Edits to an antibody Fv against a Clostridiales C_GCAxxG_C_C family protein

The target was a C_GCAxxG_C_C family protein from a Clostridiales bacterium: MNQQKNRVYILESDALNCAQKVVSLFCEQCGIPQETALRIAHPFGGGLRAGEACGALAGALMIVGLTHGNPDPRTPEDRAACDVRAAEFSRRFKELNGHITCRDLLGIDTSVGENRALANAQGVFHSVCPSVIENTVRLLEELGYGE

The starting Fv, with its heavy chain (HC) and light chain (LC) each numbered sequentially, was: VH: EVKLHQSGAELVNPGASVKISCKAPGYSYTGRWIEWVKQRPGHGLEWIGEISLDSGKTNYNEKFKDKATFTADTSSNTAYMQLSSLTSDDSAVYYCAKTAFRYWGQGTTVTVSS VL: DIELTQSPSSMYASLGERVTITCKASQDIFGTINWFQQKPGKSPKTLIYHASKLKDGVPSRFSGSGSGQDYSLIISSLEFEDMGIYYCLQLYSRPRTFGGGTKLELK

This is the structural model for those sequences.
Amino acid sequence: MNQQKNRVYILESDALNCAQKVVSLFCEQCGIPQETALRIAHPFGGGLRAGEACGALAGALMIVGLTHGNPDPRTPEDRAACDVRAAEFSRRFKELNGHITCRDLLGIDTSVGENRALANAQGVFHSVCPSVIENTVRLLEELGYGE
Amino acid sequence: EVKLHQSGAELVNPGASVKISCKAPGYSYTGRWIEWVKQRPGHGLEWIGEISLDSGKTNYNEKFKDKATFTADTSSNTAYMQLSSLTSDDSAVYYCAKTAFRYWGQGTTVTVSS
Amino acid sequence: DIELTQSPSSMYASLGERVTITCKASQDIFGTINWFQQKPGKSPKTLIYHASKLKDGVPSRFSGSGSGQDYSLIISSLEFEDMGIYYCLQLYSRPRTFGGGTKLELK
């Protein structure tokens, strides 16, 4: 009974985007209700809706920000705890996955023309995104995020 | 406080094997990896490796790759570590931990007789 | 492997004293460090994670600081129950590695 299907349900959802999947697993221990985190993360799918930064990376950086972000910085040093960690996470993400942009990870820019339909027909969302999301979630856990 | 429950102390002969259990309470979306640690007086603490309670995937410290074998029972939320070919160097307290070492088990003392 | 050099190996301190324990990593670990306390015959108890985050239920007299390779555990005003051995642990890379410990004794 305590083996909750919620992690598998979230990761296997056809409805949640990559950013939503990552943030929803970690948000509550950061003090953010899951509904709020899902709303914030929604527009970050599809690489910022533009084939840019991967949604899984964006979701992870939201968790880094919720953990280490300074809401009232006065000097560059006030940002360092978060900035240093965010930059290093992005570097390791790129090392694990090869790229940081959605278009480069998928090999197609889903924000252009009929490319989303083409990506669906080619199955790239099923062949690429699950492993990127798992790498991202595991990296967060290895670095001490999570409960 | 989250508590991991480990199996009891073991007194074993050289060359034998021993299997230690670690039962994790409850469920969480994250922190599904169980870490294993060896503690000996004079040798400090050493990470043995880890296992996923979801997939059974393992990562071993190279130093312990031929000494320790991890298994897991997902239905009972229990991880196991088997130590083989025991010698006096294996006499130690063994801990499990979860959620990036934020929660620890009570320890299992293994004593390999001379 | 990332080596953690913990200092001092042991120390004496008086009740109410401010105590500082340091941990130096052999490379940048980007704040990916835990501090834990262990009393004789007891299991470890984690105090601090992510270098400076206080675990729930840990008294506010404990704090952590540092960046890069240099980290500290601070007890602002020592209490009798704080006696024990303190360890740092890095989680930045595999294998996970531990400091050698700091035994804290009442003066």
């Amino acid at each position: 009974m305590n083996q909750q299907k919620n992690r598998v349900y979230i990761l296997e959802s056809d409805a949640l985007n990559c950013a939503q999947k990552v943030v929803s697993l970690f948000c509550e221990q950061c003090g953010i209700p899951q509904e709020t985190a899902l709303r914030i993360a929604h527009p970050f799918g599809g690489g910022l809706r533009a084939g840019e930064a991967c949604g899984a990376l964006a979701g992870a950086l939201m968790i880094v920000g919720l953990t280490h972000g300074n809401p009232d910085p006065r000097t560059p040093e006030d940002r360092a705890a978060c900035d240093v960690r965010a930059a290093e996470f992005s570097r390791r993400f790129k090392e694990l996955n090869g790229h940081i942009t959605c278009r480069d990870l998928l090999g197609i820019d889903t924000s252009v023309g009929e490319n989303r339909a083409l990506a669906n027909a080619q199955g790239v969302f099923h062949s690429v995104c699950p492993s990127v999301i798992e790498n991202t979630v595991r990296l967060l856990e290895e670095l001490g995020y999570g409960e | 406080e989250v508590k991991l429950h480990q199996s009891g102390a073991e007194l074993v002969n050289p060359g034998a094997s021993v299997k230690i259990s670690c039962k994790a309470p409850g469920y969480s979306y994250t922190g599904r990896w169980i870490e294993w640690v060896k503690q000996r007086p004079g040798h400090g603490l050493e990470w043995i490796g880890e296992i996923s309670l979801d997939s059974g995937k393992t990562n071993y410290n190279e130093k312990f790759k031929d000494k320790a074998t991890f298994t897991a029972d997902t239905s009972s939320n229990t991880a196991y570590m088997q130590l083989s070919s025991l010698t006096s160097d294996d006499s130690a307290v063994y801990y499990c931990a979860k959620t990036a070492f934020r929660y620890w088990g009570q320890g299992t003392t293994v004593t390999v007789s001379s | 492997d990332i080596e953690l050099t913990q200092s001092p190996s042991s120390m004496y301190a008086s009740l109410g004293e401010r105590v500082t324990i340091t941990c130096k990593a052999s490379q940048d670990i980007f704040g990916t460090i835990n501090w834990f306390q262990q009393k004789p015959g007891k299991s470890p108890k984690t105090l601090i994670y992510h270098a400076s985050k206080l675990k729930d239920g840990v008294p506010s007299r404990f704090s952590g600081s540092g960046s890069g390779q240099d980290y500290s555990l601070i007890i602002s005003s020592l209490e009798f129950e704080d006696m024990g051995i303190y360890y740092c642990l890095q989680l930045y890379s595999r294998p996970r590695t531990f400091g050698g410990g700091t035994k804290l004794e009442l003066k």

All structures and binding effects described here were computed, and none should be taken as an experimental finding.

The first candidate, HC G26S+Y29S+T30Y, was predicted to bind far worse than the starting design, which remained the parent. In CDR-H1 of the parent, HC Y29 lay against target N6, R7, I10 and L25, while HC T30 touched target L25, F26, E141 and G146 and hydrogen-bonded to the backbone of target E147. HC G26 had no steady contact. The candidate could not be placed reliably on the target. Removing one large ring and inserting another next door may have spoiled the loop's fit, although no single edit could be blamed.

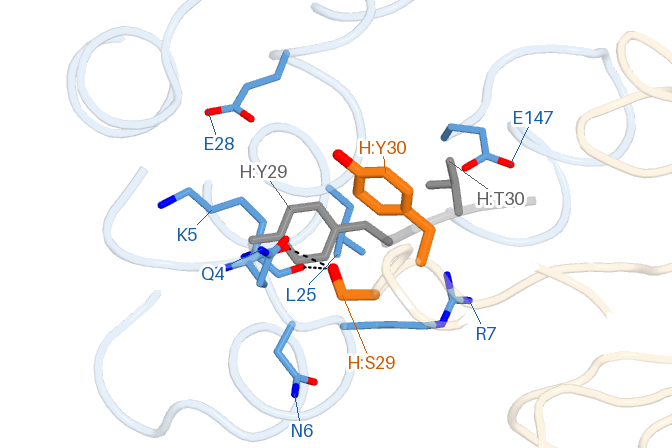
HC Y29S+T30Y near target N6, R7, L25 and E147, with old side chains in gray, new ones in orange and target residues in blue. Here and below, any dashes link polar atoms that lie close in one sampled model; a bond that most other predictions lack is treated as absent in the text.

LC L91F was predicted to boost binding and was carried forward. In CDR-L3, the leucine had only grazed target E142 and L143, whereas the phenylalanine packed against target L143. The larger nonpolar side chain probably reached a hydrophobic partner that leucine had left underused. The gain came despite losses elsewhere, including the salt bridge from HC E50 to target R138.

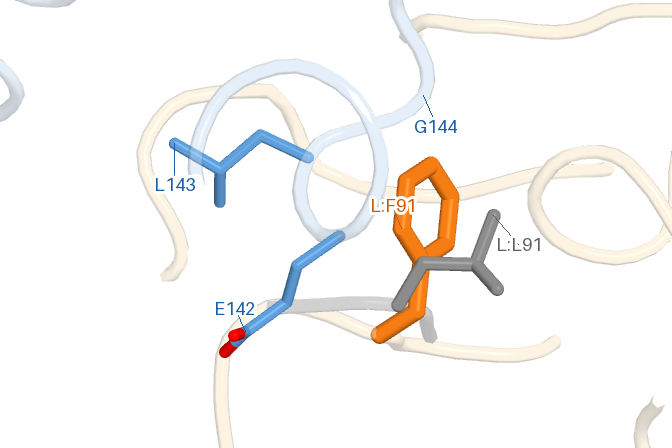
LC L91F beside target E142, L143 and G144.

HC K57R+F101L with LC S52D was also expected to help, and this candidate became the parent. In CDR-H2, HC K57 had scarcely reached target R138; the arginine formed a salt bridge with target E134, though it also sat near the like charge of target R138. Neither HC 101 nor LC 52 had a steady contact before or after. Elsewhere, HC Y103 came to rest against target E147. The salt bridge was a plausible contributor, but the edits were not tested separately.

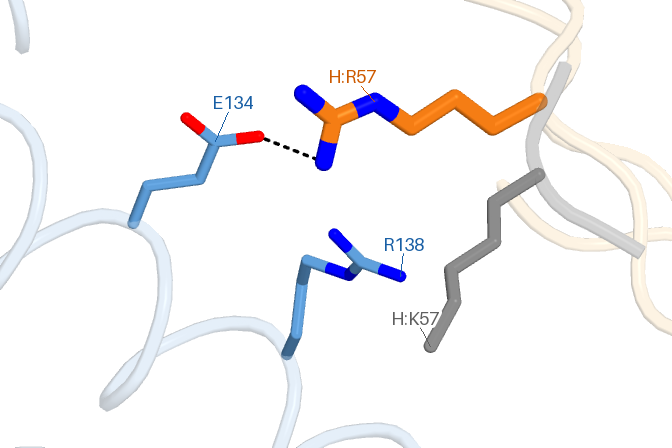
HC K57R with target E134 and R138.

By the model, HC R32W made binding much less likely, and the parent was retained. Both side chains at this CDR-H1 position packed against target R7, and the one contact lost lay on the other chain, between the LC Y92 backbone and target R92. This did little to explain so large a decline. The rigid indole may have fitted the loop less well than the flexible arginine.

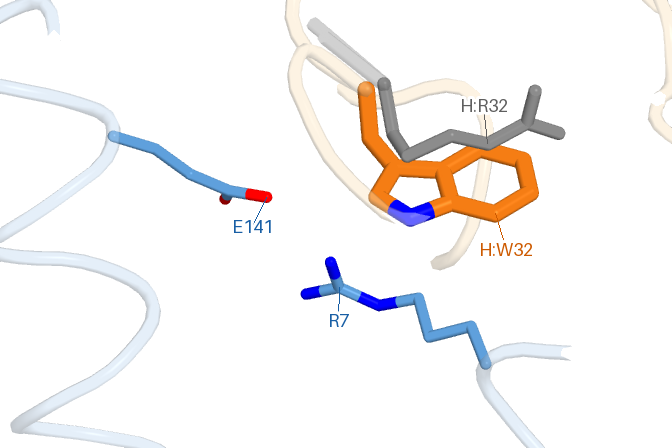
HC R32W near target R7 and E141.

HC R102Y with LC R96K was predicted to diminish binding sharply and was discarded. In the parent, HC R102 in CDR-H3 hydrogen-bonded to the backbone of target G144 and G146, and LC R96 in CDR-L3 to that of target E142. No dependable binding position emerged for the candidate. Arginine can donate hydrogen bonds to several backbone carbonyls at once, a reach that tyrosine and lysine may have failed to reproduce, but either edit could have caused the loss.

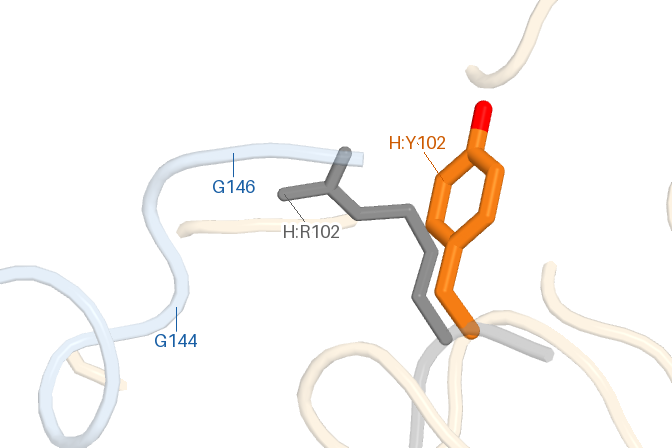
HC R102Y near target G144 and G146, with the candidate laid onto the parent's pose.

LC Y92G left predicted binding about the same and was not adopted. The CDR-L3 tyrosine had hydrogen-bonded to target E88 and R91 and rested on target E88. Glycine gave up these contacts, and LC F30 lost touch with target V84, but the bond from the LC 92 backbone to target R92 survived. The tyrosine side chain apparently added little, perhaps because water could satisfy its charged partners equally well.

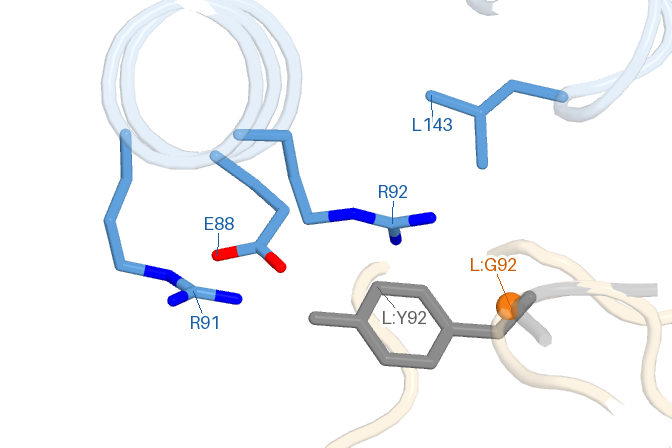
LC Y92G with target E88, R91, R92 and L143.

The candidate HC S28L+Y29N+D54I was expected to hurt binding severely, so the parent stood. HC L28 replaced a hydrogen bond to target E147 with simple packing. HC N29 made hydrogen bonds to the backbone of target K5 and R7 but lacked the tyrosine's contacts with target I10 and L25. In CDR-H2, HC I54 still touched target R7 but could not form the aspartate's salt bridge. Together the edits removed nonpolar contact from hydrophobic partners and put it beside charged ones, a likely reason for the decline.

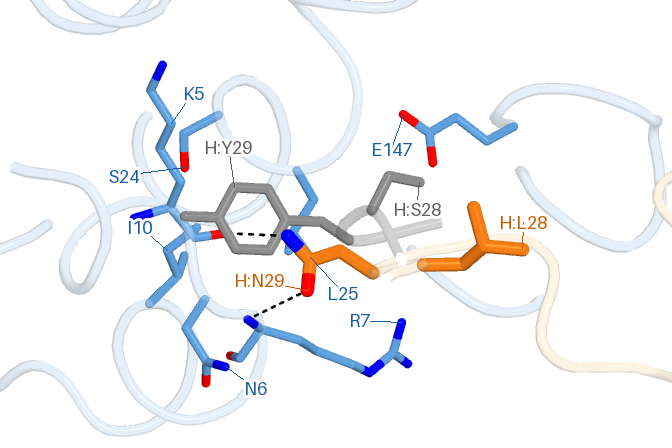
HC S28L+Y29N with target K5, N6, R7, I10, L25 and E147.

With LC Y92L, the model saw no appreciable change in binding, and the tyrosine stayed. Like glycine, leucine lost the contacts with target E88 and R91 while preserving the backbone hydrogen bond to target R92. That two such different replacements were tolerated suggested that this position contributed mainly through its backbone.

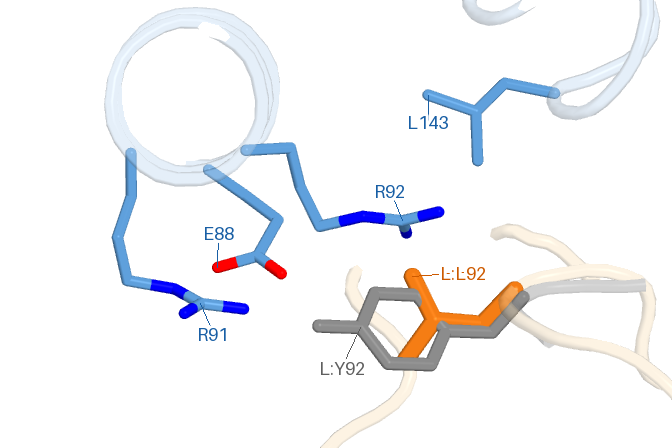
LC Y92L beside target E88, R91, R92 and L143.

LC T32P was predicted to bind about as well as the parent and was not kept. Threonine and proline at this CDR-L1 position both merely brushed target L143. Nearby, LC H50 lost its contacts with target G144 and hydrogen-bonded to the backbone of target L143 instead. The loop seemed to accommodate proline's restricted backbone without gaining from it.

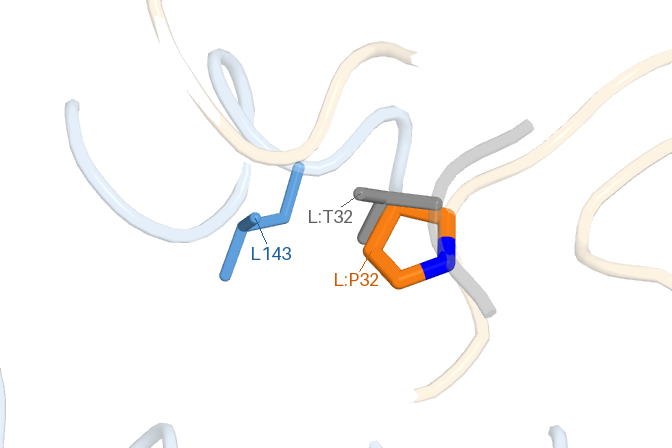
LC T32P next to target L143.

HC Y27H+Y29W with LC F91H was predicted to bind much worse, leaving the parent in place. The Fv shifted on the target. HC 27 remained marginal, grazing target N2, Q3 and Q4 instead of target K5. HC W29 kept target R7 and L25 and reached target Q3 and Q29, but lost target K5, N6 and I10, while HC T30 lost target F26, G146 and E147. The more polar LC H91 no longer packed on target L143 and G144, and its backbone bonded to target R92. An oversized ring at HC 29 or the lost hydrophobic contact at LC 91 could each have contributed.

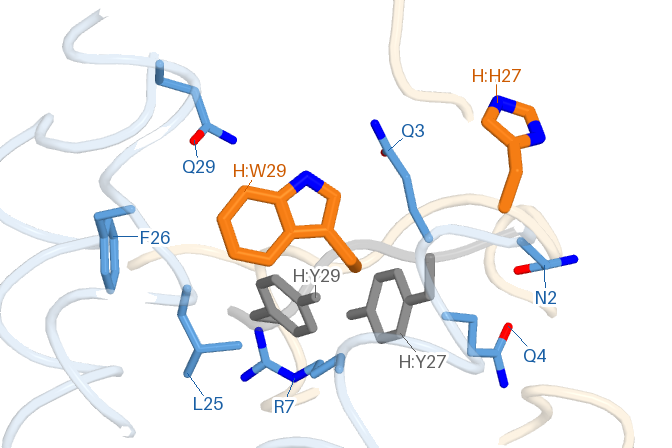
HC Y27H+Y29W near target Q3, R7, L25 and Q29, with the parent laid onto the new pose.

HC G26F with LC F30I made binding more likely, by the model, and both edits passed into the parent. In CDR-L1, LC F30 had packed against target V84 and E88; isoleucine kept both and added target R85. Its branched side chain may have sat more snugly along this helix. HC 26 had no steady contact as either residue, yet the backbones of HC G31 and R32 gained hydrogen bonds to target E141, and HC W33 moved from target E141 to R138. An indirect effect on CDR-H1 was therefore possible, and neither edit could be credited alone.

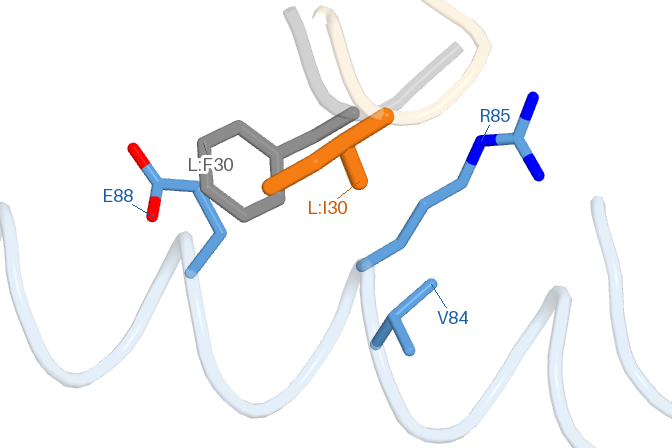
LC F30I against target V84, R85 and E88.

HC Y103F with LC I30D+Y92Q was expected to hurt binding greatly and was set aside. The candidate had no trustworthy placement. In the parent, HC Y103 touched target E147, LC I30 lay on target V84, R85 and E88, and LC Y92 contacted target E88 and R92. Since LC 92 had tolerated other replacements and HC Y103F removed only a hydroxyl, suspicion fell on LC I30D, which would put a negative charge beside target V84 and E88. That edit was not tested alone.

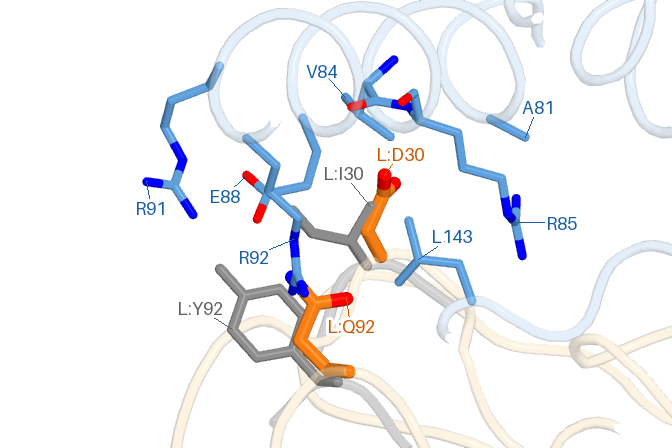
LC I30D+Y92Q near target V84, R85, E88 and R92, with the candidate laid onto the parent's pose.

A large drop in binding was predicted for HC S28K+Y103L with LC G31S, and the parent was unchanged. Where HC S28 had only skimmed target E147, lysine formed a salt bridge with target E28, touched target N6 and bonded through its backbone to target E147. However, HC L103 lost the tyrosine's contact with target E147, HC Y27 lost target N6 and R7, and HC T30 lost target G146. LC S31 retained the glycine's backbone bond to target R85. The new salt bridge seemingly could not offset the disturbance around CDR-H1, whichever edit caused it.

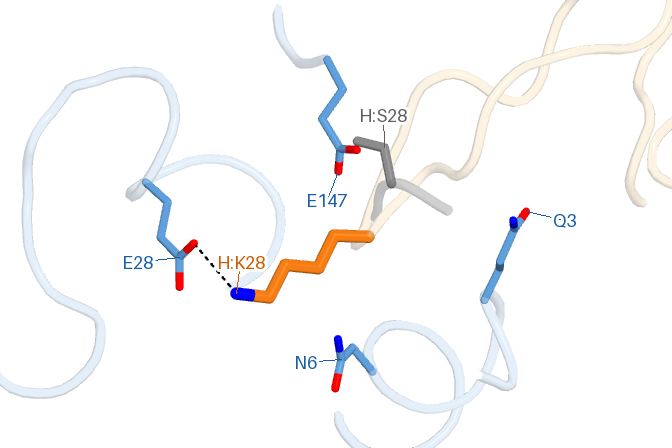
HC S28K with target Q3, N6, E28 and E147.

LC H50S was predicted to bind far worse and was not retained. The CDR-L2 histidine had packed against target H68, G144 and Y145, with hydrogen bonds to the backbone of target G144 and from its own backbone to target R85. Serine made only a hydrogen bond to the backbone of target L143. The Fv shifted, and HC T30 lost target L25, F26 and G146. So wide a change from one edit suggested that the imidazole helped to position the whole Fv.

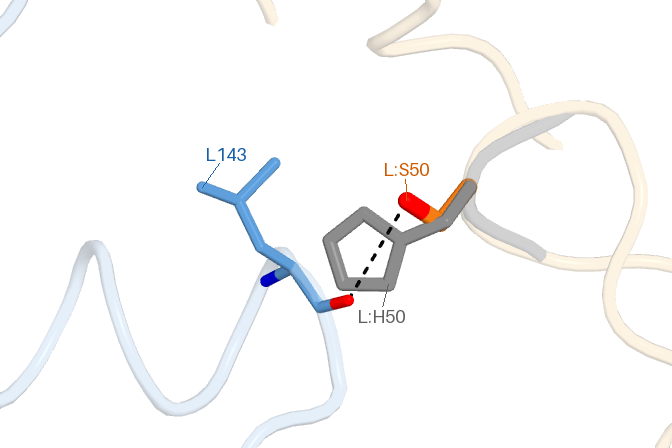
LC H50S near target L143, with the parent laid onto the new pose.

The best design overall carried HC G26F+K57R+F101L and LC F30I+S52D+L91F. It was predicted to bind far better than the starting Fv, with a confidently modelled interface, although the salt bridge from HC R57 to target E134 was no longer among its contacts.

Its sequence was: VH: EVKLHQSGAELVNPGASVKISCKAPFYSYTGRWIEWVKQRPGHGLEWIGEISLDSGRTNYNEKFKDKATFTADTSSNTAYMQLSSLTSDDSAVYYCAKTALRYWGQGTTVTVSS VL: DIELTQSPSSMYASLGERVTITCKASQDIIGTINWFQQKPGKSPKTLIYHADKLKDGVPSRFSGSGSGQDYSLIISSLEFEDMGIYYCLQFYSRPRTFGGGTKLELK

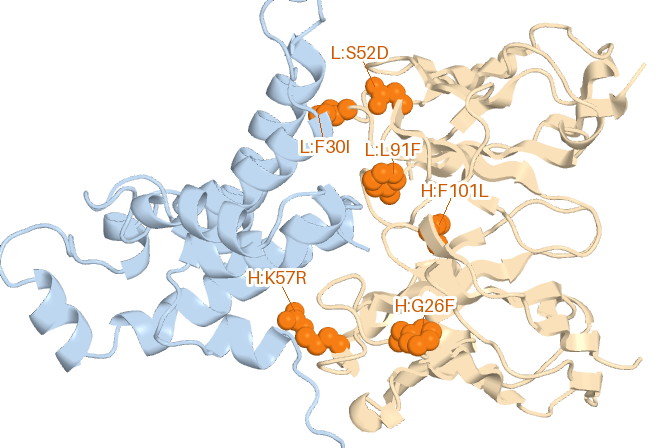
The final complex, with the target in pale blue, the Fv in pale orange and side chains that differ from the start as orange spheres.

The predictions favored a binder that held the target's C-terminal stretch, from E141 to E147, through hydrogen bonds to its backbone, with nonpolar packing alongside. The clearest preferences, from single edits, were histidine over serine at LC 50, phenylalanine over leucine at LC 91 against target L143, and arginine over tryptophan at HC 32. Combined edits gave less certain support to tyrosine at HC 29 over target I10 and L25, threonine at HC 30, aspartate at HC 54 facing target R7, arginines at HC 102 and LC 96, and a nonpolar residue such as isoleucine at LC 30. LC 32 and LC 92 tolerated the single edits tried. The changes to avoid, by the model, were shrinking LC H50, crowding or hollowing out CDR-H1 at positions 29 to 32, and placing polar or charged side chains against the hydrophobic contacts at target V84 and L143.